# Refining a minibinder against a viral capsid protein

The target is a viral capsid protein, or possibly one domain of it: MIGMPRGLKETSGIVAISARAEESAPNTFTQESIDLNLDPLNNEVFVVVAVDLNPSFPDAEPSTDTASQACLSVTSRTTMGFIEDNNVLASASTAIRAKGYSDSGVGFTQQSLETPPSNLEYIGIIATNDMFLSIEGLNNVAVKAVGCRVWGYRAKADAAIYAALVQSEVLSA

The starting binder is: GLIERVLRFFDENLGSRAEELKRKFLREAEEYKKRGFKFLPIKEMSPEDRVRFRSIFTNFLRRNGYKNAYELFREFIKSLQ

Computed backbone of the complex, before any changes:
């Protein structure tokens, strides 16, 4: 069983960070940064233990597939991220599949794990002081938004772990 | 040096608040120097120190009301090239 990474010392209890991102225009990738306000000289990192992503529902348009897609990422993006992308911590989407129907079709939701797998105690560890919350709809008339809650704690990393985390984030960008 | 380039960036990008923020940044930079941080040219920094500088820069601007601190950091880095 893998627990808290070796070389980390908790400096806070569990905290919750809430954030919202809203599209600047319909169906337009939009990103907001989430400030972690880490102490850079103490090798302070943020350990993410849970993420809750709630994108708003897409429009119900007969004969047209619509979607509302969101992600939380370690690095800034220019396009929507999905769980297979190295810098994505969490993803969620809601969709209505209506292409080929005369009515509004059928709705679907897909979501990454809100908490780590049972043999891990964290989702990710962030050294670079920011997370990025993104929203992008598909074929909607209205702008879409995402609400996000991140649960985590601050920790001090030893020099070797901090260097490894920084290197990992540079490679994932 | 790097601090001087940050101050110039503030003059060029932060309007009427630039003089206030330059003074505040200089004070915070002295505290970081006392804690051992060296404001070397970016190309001479380790990856870890580049991350630390990013955090110094973005934390400073966010505390002073700039929600777009990360975007300003990206613009600052571009200005060094």
């Amino acid at each position: 069983m893998i627990g808290m990474p070796r070389g980390l010392k908790e400096t806070s209890g569990i905290v919750a960070i809430s954030a919202r991102a809203e599209e600047s225009a319909p169906n337009t990738f939009t990103q907001e940064s989430i400030d972690l306000n880490l102490d850079p000289l103490n090798n302070e990192v943020f350990v993410v233990v849970a993420v809750d992503l709630n994108p708003s529902f897409p429009d119900a348009e007969p004969s047209t597939d619509t979607a509302s897609q969101a992600c939380l990422s370690v690095t800034s993006r220019t396009t929507m991220g999905f769980i297979e992308d190295n810098n994505v911590l969490a993803s969620a989407s809601t969709a209505i599949r209506a292409k080929g129907y005369s009515d509004s079709g059928v709705g679907f939701t897909q979501q990454s794990l809100e908490t780590p797998p049972s043999n891990l105690e964290y989702i990710g560890i962030i050294a670079t002081n920011d997370m990025f919350l993104s929203i992008e709809g598909l074929n909607n008339v209205a702008v879409k938004a995402v609400g996000c809650r991140v649960w985590g704690y601050r920790a001090k990393a030893d020099a070797a772990i901090y260097a490894a985390l920084v290197q990992s984030e540079v490679l994932s960008a | 040096g790097l601090i001087e380039r940050v101050l110039r960036f503030f003059d060029e990008n932060l309007g009427s608040r630039a003089e206030e923020l330059k003074r505040k940044f200089l004070r915070e930079a002295e505290e970081y120097k006392k804690r051992g941080f060296k404001f070397l040219p970016i190309k001479e920094m380790s990856p870890e120190d580049r991350v630390r500088f990013r955090s110094i820069f973005t934390n400073f601007l966010r505390r002073n009301g700039y929600k777009n601190a990360y975007e300003l950091f990206r613009e600052f880095i571009k200005s060094l090239q």

Every structure and outcome here is a computed prediction, with no experimental confirmation.

## Round 1

For the R35V/V51I variant, predicted binding strength shrinks. The binder's V35 still touches target L41 but cannot form arginine's salt bridge with target D39. I51 meets target T128 and V166, as valine does. The lost charge or the extra bulk could be responsible, and the starting design stays.

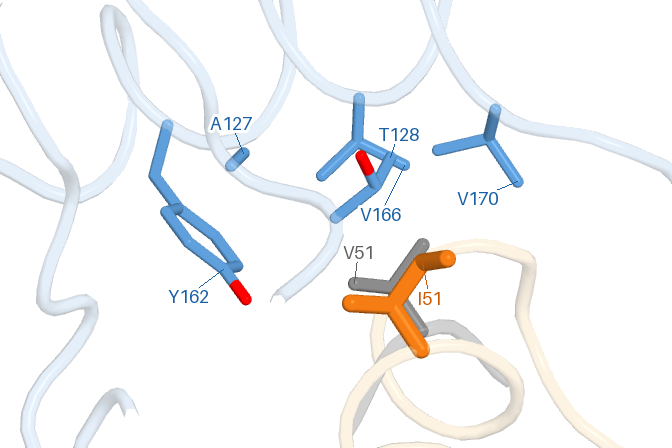
V51I near target T128, Y162 and V166, with the old side chain gray, the new one orange and target residues blue. These views use one predicted model apiece and draw its polar contacts as dashes; only those that persist from model to model count as bonds in the text.

## Round 2

With E48V/V51Y/R54N/I56G in place, the binder is predicted to bind worse. Y51 adds hydrogen bonds to the target backbone at A127 and N129. However, V48 loses target V166, and N54 gives up target T128 and the salt bridge to D130. The losses plausibly outweigh the new bonds.

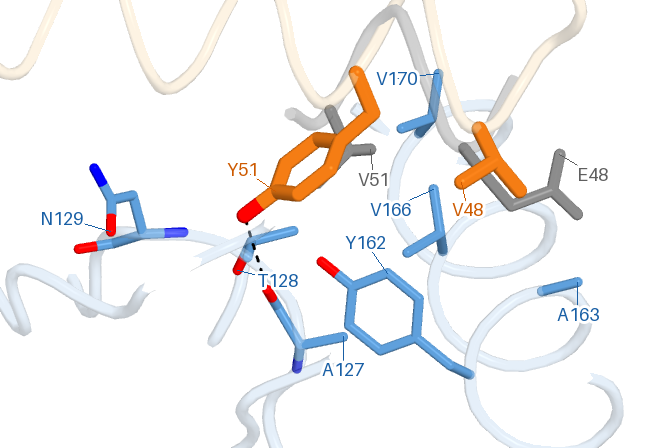
V51Y and E48V beside target A127, N129, Y162 and V166.

## Round 3

According to the model, E48K/S55D/R62A/Y70D likely diminishes binding greatly. No reliable pose emerges, so only the old contacts offer clues. Alanine cannot replace binder R62's salt bridges to target D35 and D130, and aspartate seems a poor substitute for Y70's ring against target F132.

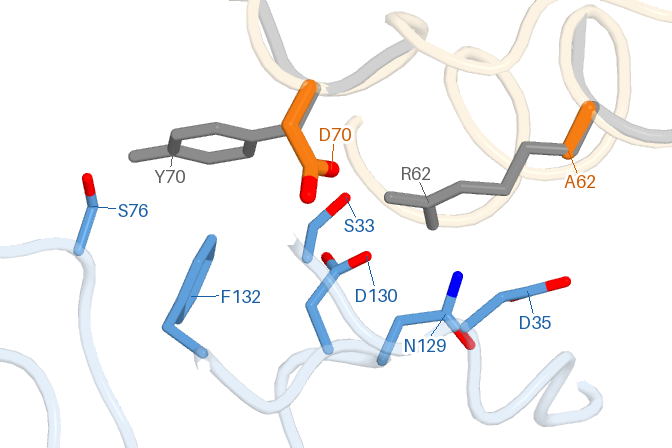
R62A and Y70D laid onto the earlier pose, near target D35, D130 and F132.

## Round 4

Following R52K/N59Y, the binder is expected to bind more weakly. K52 keeps a hydrogen bond to target N43 but loses the one to the P40 backbone, perhaps because lysine lacks arginine's broad array of donors. Y59 bonds to the target backbone at N37, L38 and N129, so extra contacts alone guarantee nothing.

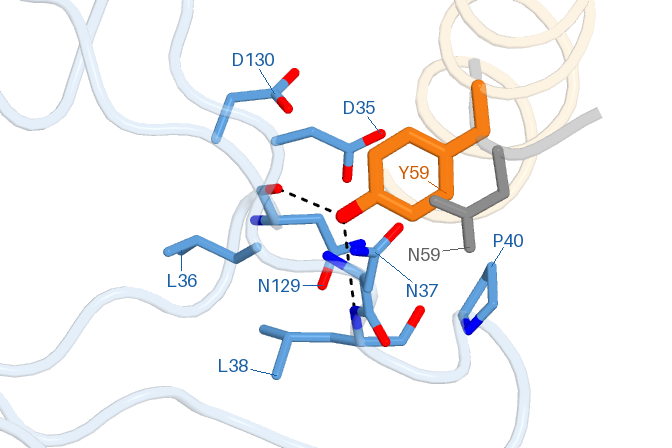
N59Y among target D35, N37, L38 and N129.

## Round 5

With E48F/S55A/N59W/K67Y, predicted binding weakens sharply, and the binder's placement becomes uncertain. Tryptophan may fit poorly where the small N59 bonds to target L38 and N129, although any of the four substitutions could contribute.

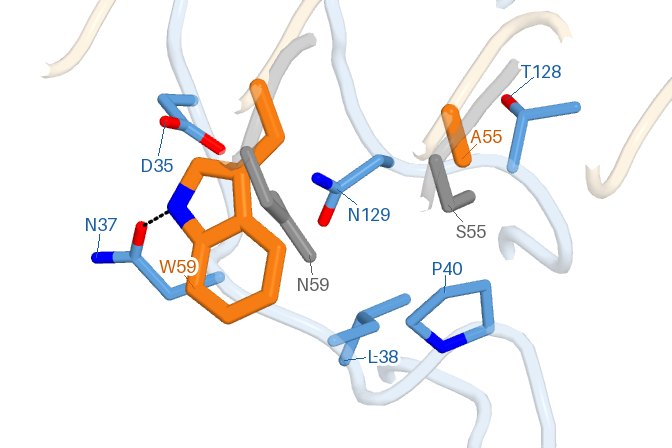
N59W and S55A near target N37, L38, P40 and N129.

## Round 6

For the R35L/R63Q variant, computed binding strength stays about the same, and neither substitution is kept. Q63, like the arginine before it, only grazes target N37. L35 rests against target L41 without the D39 salt bridge. That bridge therefore looks dispensable, and its loss alone is unlikely to explain round 1.

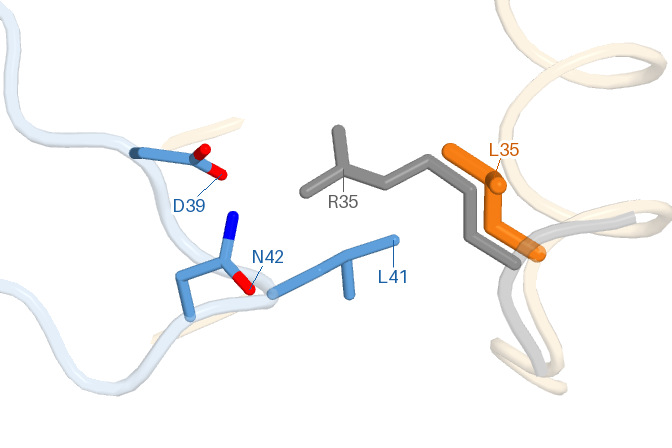
R35L beside target D39, L41 and N42.

## Round 7

With R35F/P47F/R52S/R54T in place, the binder is predicted to bind far worse, with no trustworthy pose. Serine and threonine are probably too short to reproduce R52's hydrogen bonds to target P40 and N43, or R54's salt bridge to target D130.

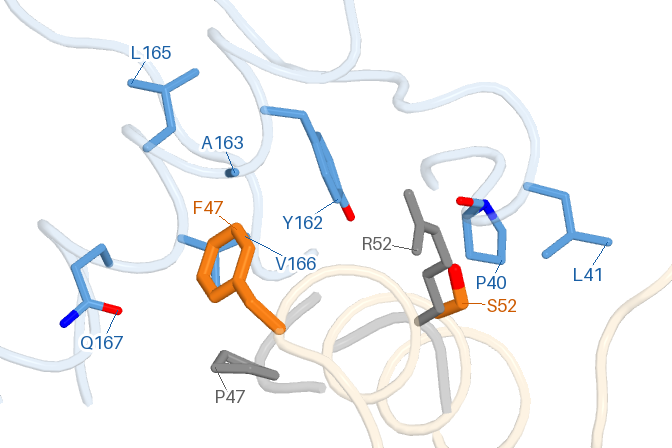
P47F and R52S laid onto the earlier pose, near target P40, Y162 and V166.

## Round 8

From what the model says, P47L/V51S/N59R/R74K likely enhances binding. L47 packs against target Q167, which proline only brushes. R59 keeps the bond to target L38's backbone and bonds to N37 instead of N129. S51 largely withdraws from target T128 and V166, while K74 just reaches target S76.

The longer reach at binder positions 47 and 59 may help, but neither is tested alone. All four substitutions carry forward in the best design so far.

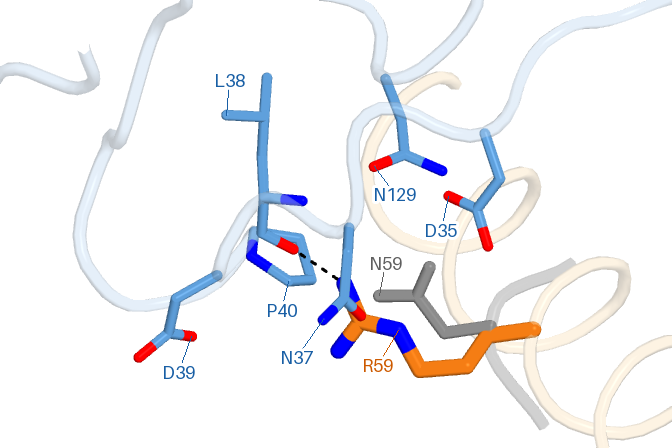
N59R among target N37, L38 and N129.

## Round 9

Following R52L/S55T/R59Q/R62K, the binder is expected to bind far more weakly than the round 8 design, and it cannot be placed reliably. Three binder arginines disappear together, plausibly disrupting a polar network that includes target D35, N37, N43 and D130.

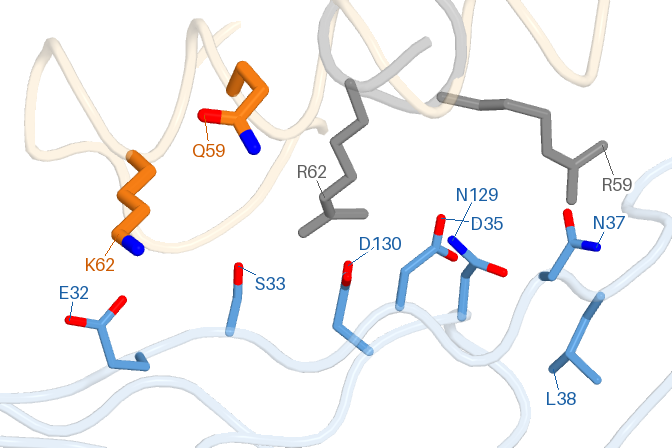
R62K and R59Q laid onto the earlier pose, near target D35, N37 and D130.

## Round 10

With S55L/R62H, modelled binding weakens. L55 keeps target P40 and N129 and adds T128. H62 hydrogen-bonds to target S33 and D130, but the salt bridges to D35 and D130 vanish. Mostly neutral histidine probably suits this acidic patch less well, though leucine's bulk may also matter.

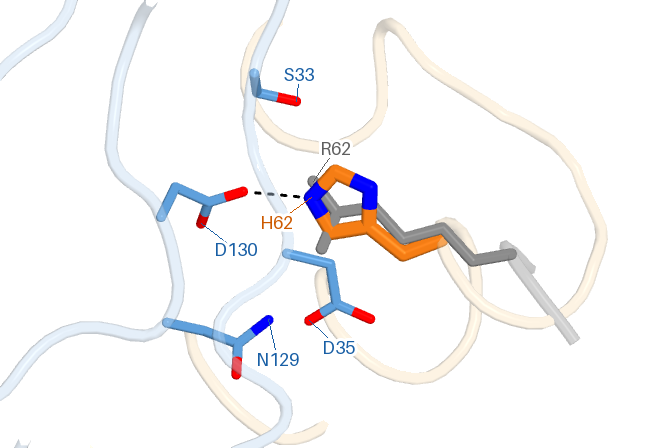
R62H beside target S33, D35 and D130.

## Round 11

For the E48D/S51K variant, predicted binding strength shrinks drastically, leaving no dependable pose. Aspartate shortens a side chain that lies against target Y162 and A163, while lysine brings a long, charged group near target V166. Either could disagree with this largely nonpolar helix surface.

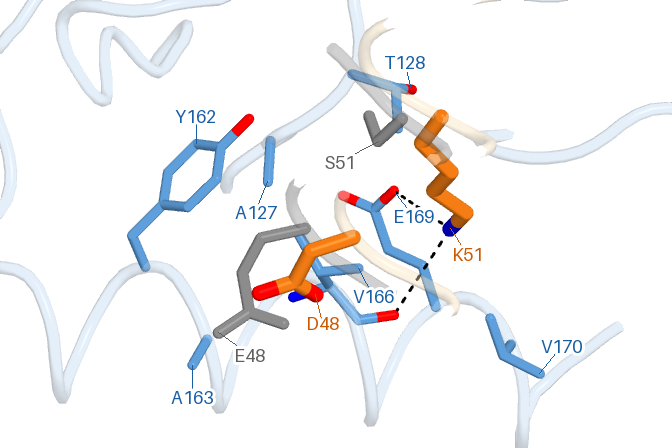
S51K and E48D near target Y162, A163 and V166.

## Round 12

With Y32R/R35H/R52S/R62M in place, the binder is predicted to bind far worse, and its position is unresolved. The substitutions alter two side chains covering target L41 and remove the arginines that engage target N43, D35 and D130. Several anchors probably fail together.

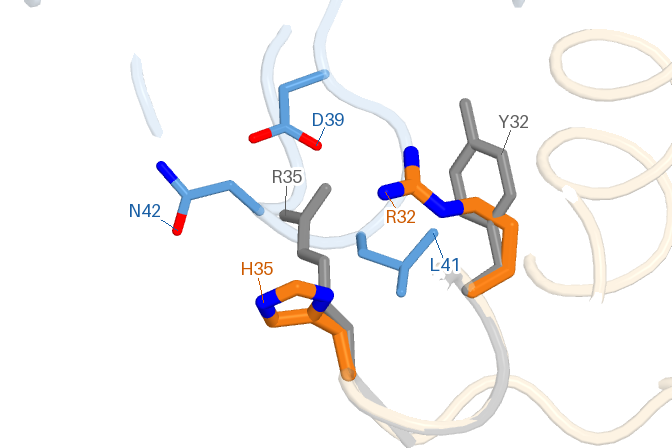
R35H and Y32R laid onto the earlier pose, near target D39, L41 and N42.

## Round 13

According to the model, E48V/R54K/S55G/F73K likely diminishes binding. V48 preserves packing with target Y162 and A163, and K73 makes no lasting contact. K54 loses target T128 and D130 despite retaining its charge. G55 bonds to target N129 through its backbone but has no side chain to cover P40. These losses may together loosen the interface.

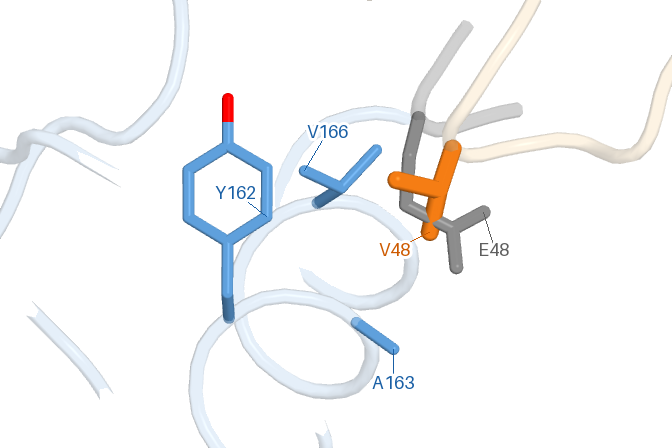
E48V beside target Y162, A163 and V166.

## Round 14

Following R54I/R59Q, the binder is expected to bind about as strongly as before. In a shifted pose, I54 exchanges target T128 and D130 for V166. Q59 keeps the bond to target L38, loses N37 and leans against P40 and N129. New packing appears to offset the lost polar bonds, and the round 8 design remains the best design so far.

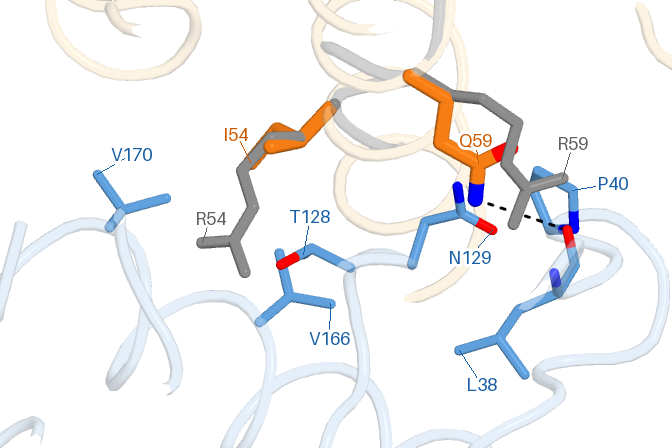
R59Q and R54I near target L38, P40 and V166, with the old binder laid onto the new pose.

## Round 15

With F37R/S51A/R59Q/K74F, computed binding weakens severely, and no convincing pose is found. Because Q59 is tolerated in round 14, suspicion falls more on the other substitutions. F37R, for example, puts a charge where an aromatic ring covers the target's hydrophobic L41.

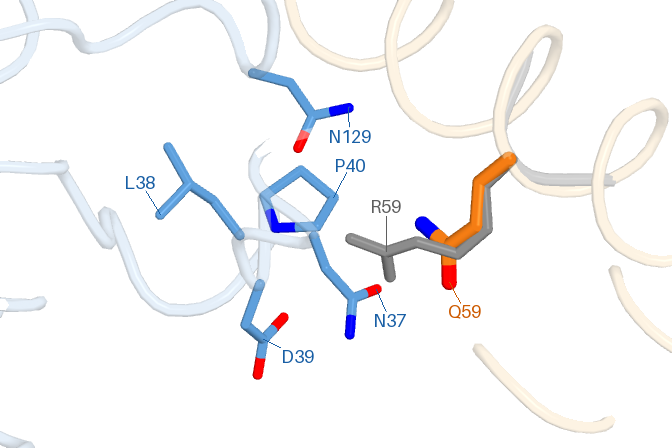
R59Q laid onto the earlier pose, near target N37, L38 and N129.

## Round 16

For the R59V/R62M variant, predicted binding strength falls steeply, and the bound arrangement is uncertain. Neither new side chain can donate a hydrogen bond or pair with an acid. This probably costs the links to target N37, L38, D35 and D130.

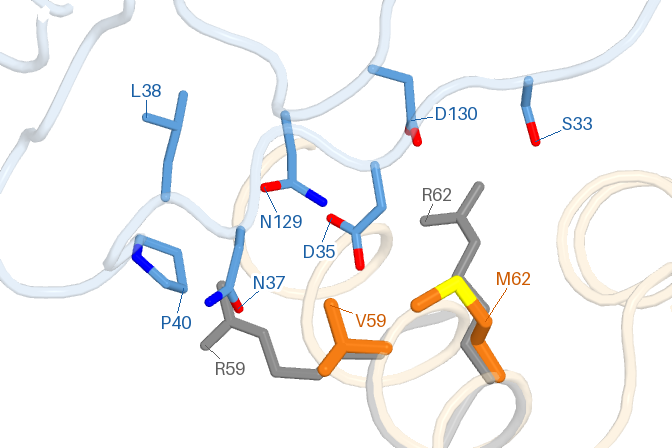
R62M and R59V laid onto the earlier pose, near target D35, N37 and D130.

## Round 17

With S55V/F73M in place, the binder is predicted to bind far better. V55 retains target P40 and trades N129 for T128 and V166. M73 reaches target V170, whereas phenylalanine has no stable contact. The pose shifts, bringing binder E48 to target N43 and A159 and taking binder L47 off target Q167.

A closer hydrophobic fit is a reasonable explanation, though the two effects cannot be separated. Both substitutions are kept.

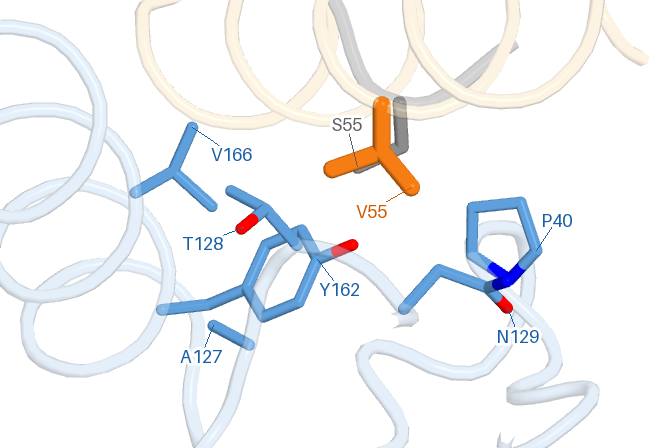
S55V near target P40, T128 and V166, with the old binder laid onto the new pose.

## The resulting design

The best design overall comes from round 17. It carries P47L/V51S/S55V/N59R/F73M/R74K and is predicted to bind far better than the start, with a confidently modelled interface.

Its sequence is: GLIERVLRFFDENLGSRAEELKRKFLREAEEYKKRGFKFLPIKEMSLEDRSRFRVIFTRFLRRNGYKNAYELMKEFIKSLQ

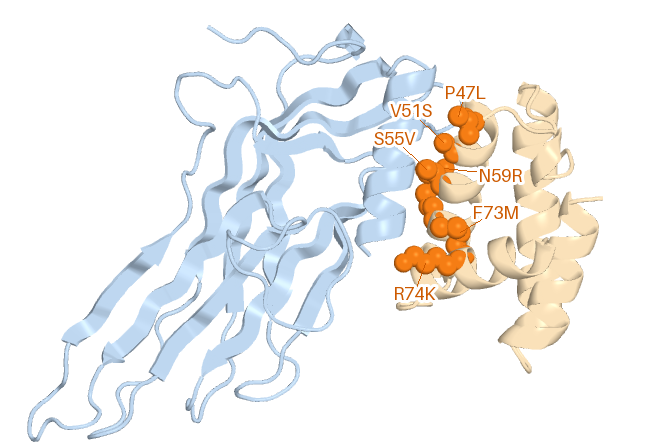
The final complex, with the target pale blue, the binder pale orange and side chains that differ from the start as orange spheres.

## What this target wants from a binder

The predictions favor a hydrophobic center flanked by polar anchors. Binder V55 sits against target P40, T128 and V166, next to a small S51 against target Y162 and V166. Binder M73 and K74 meet target V170. Aromatic rings complete the packing, with binder Y32 and F37 on target L41 and binder Y70 on target F132 and its neighbors.

For the anchors, the predictions favor arginine. Binder R52 bonds to target N43 and the P40 and L41 backbone, and R62 pairs with target D130, while R63 takes over target D35. Every variant replacing R52 or R62 fares worse, although always with other substitutions present. Binder position 59 appears to need a hydrogen-bond donor for target L38's backbone.

The predictions argue against stripping those anchors, placing large aromatics at binder position 59, or introducing charges at 37, 51 or 55. The salt bridges of binder R35 and R54 seem more negotiable, since some variants with hydrophobic replacements hold their predicted binding.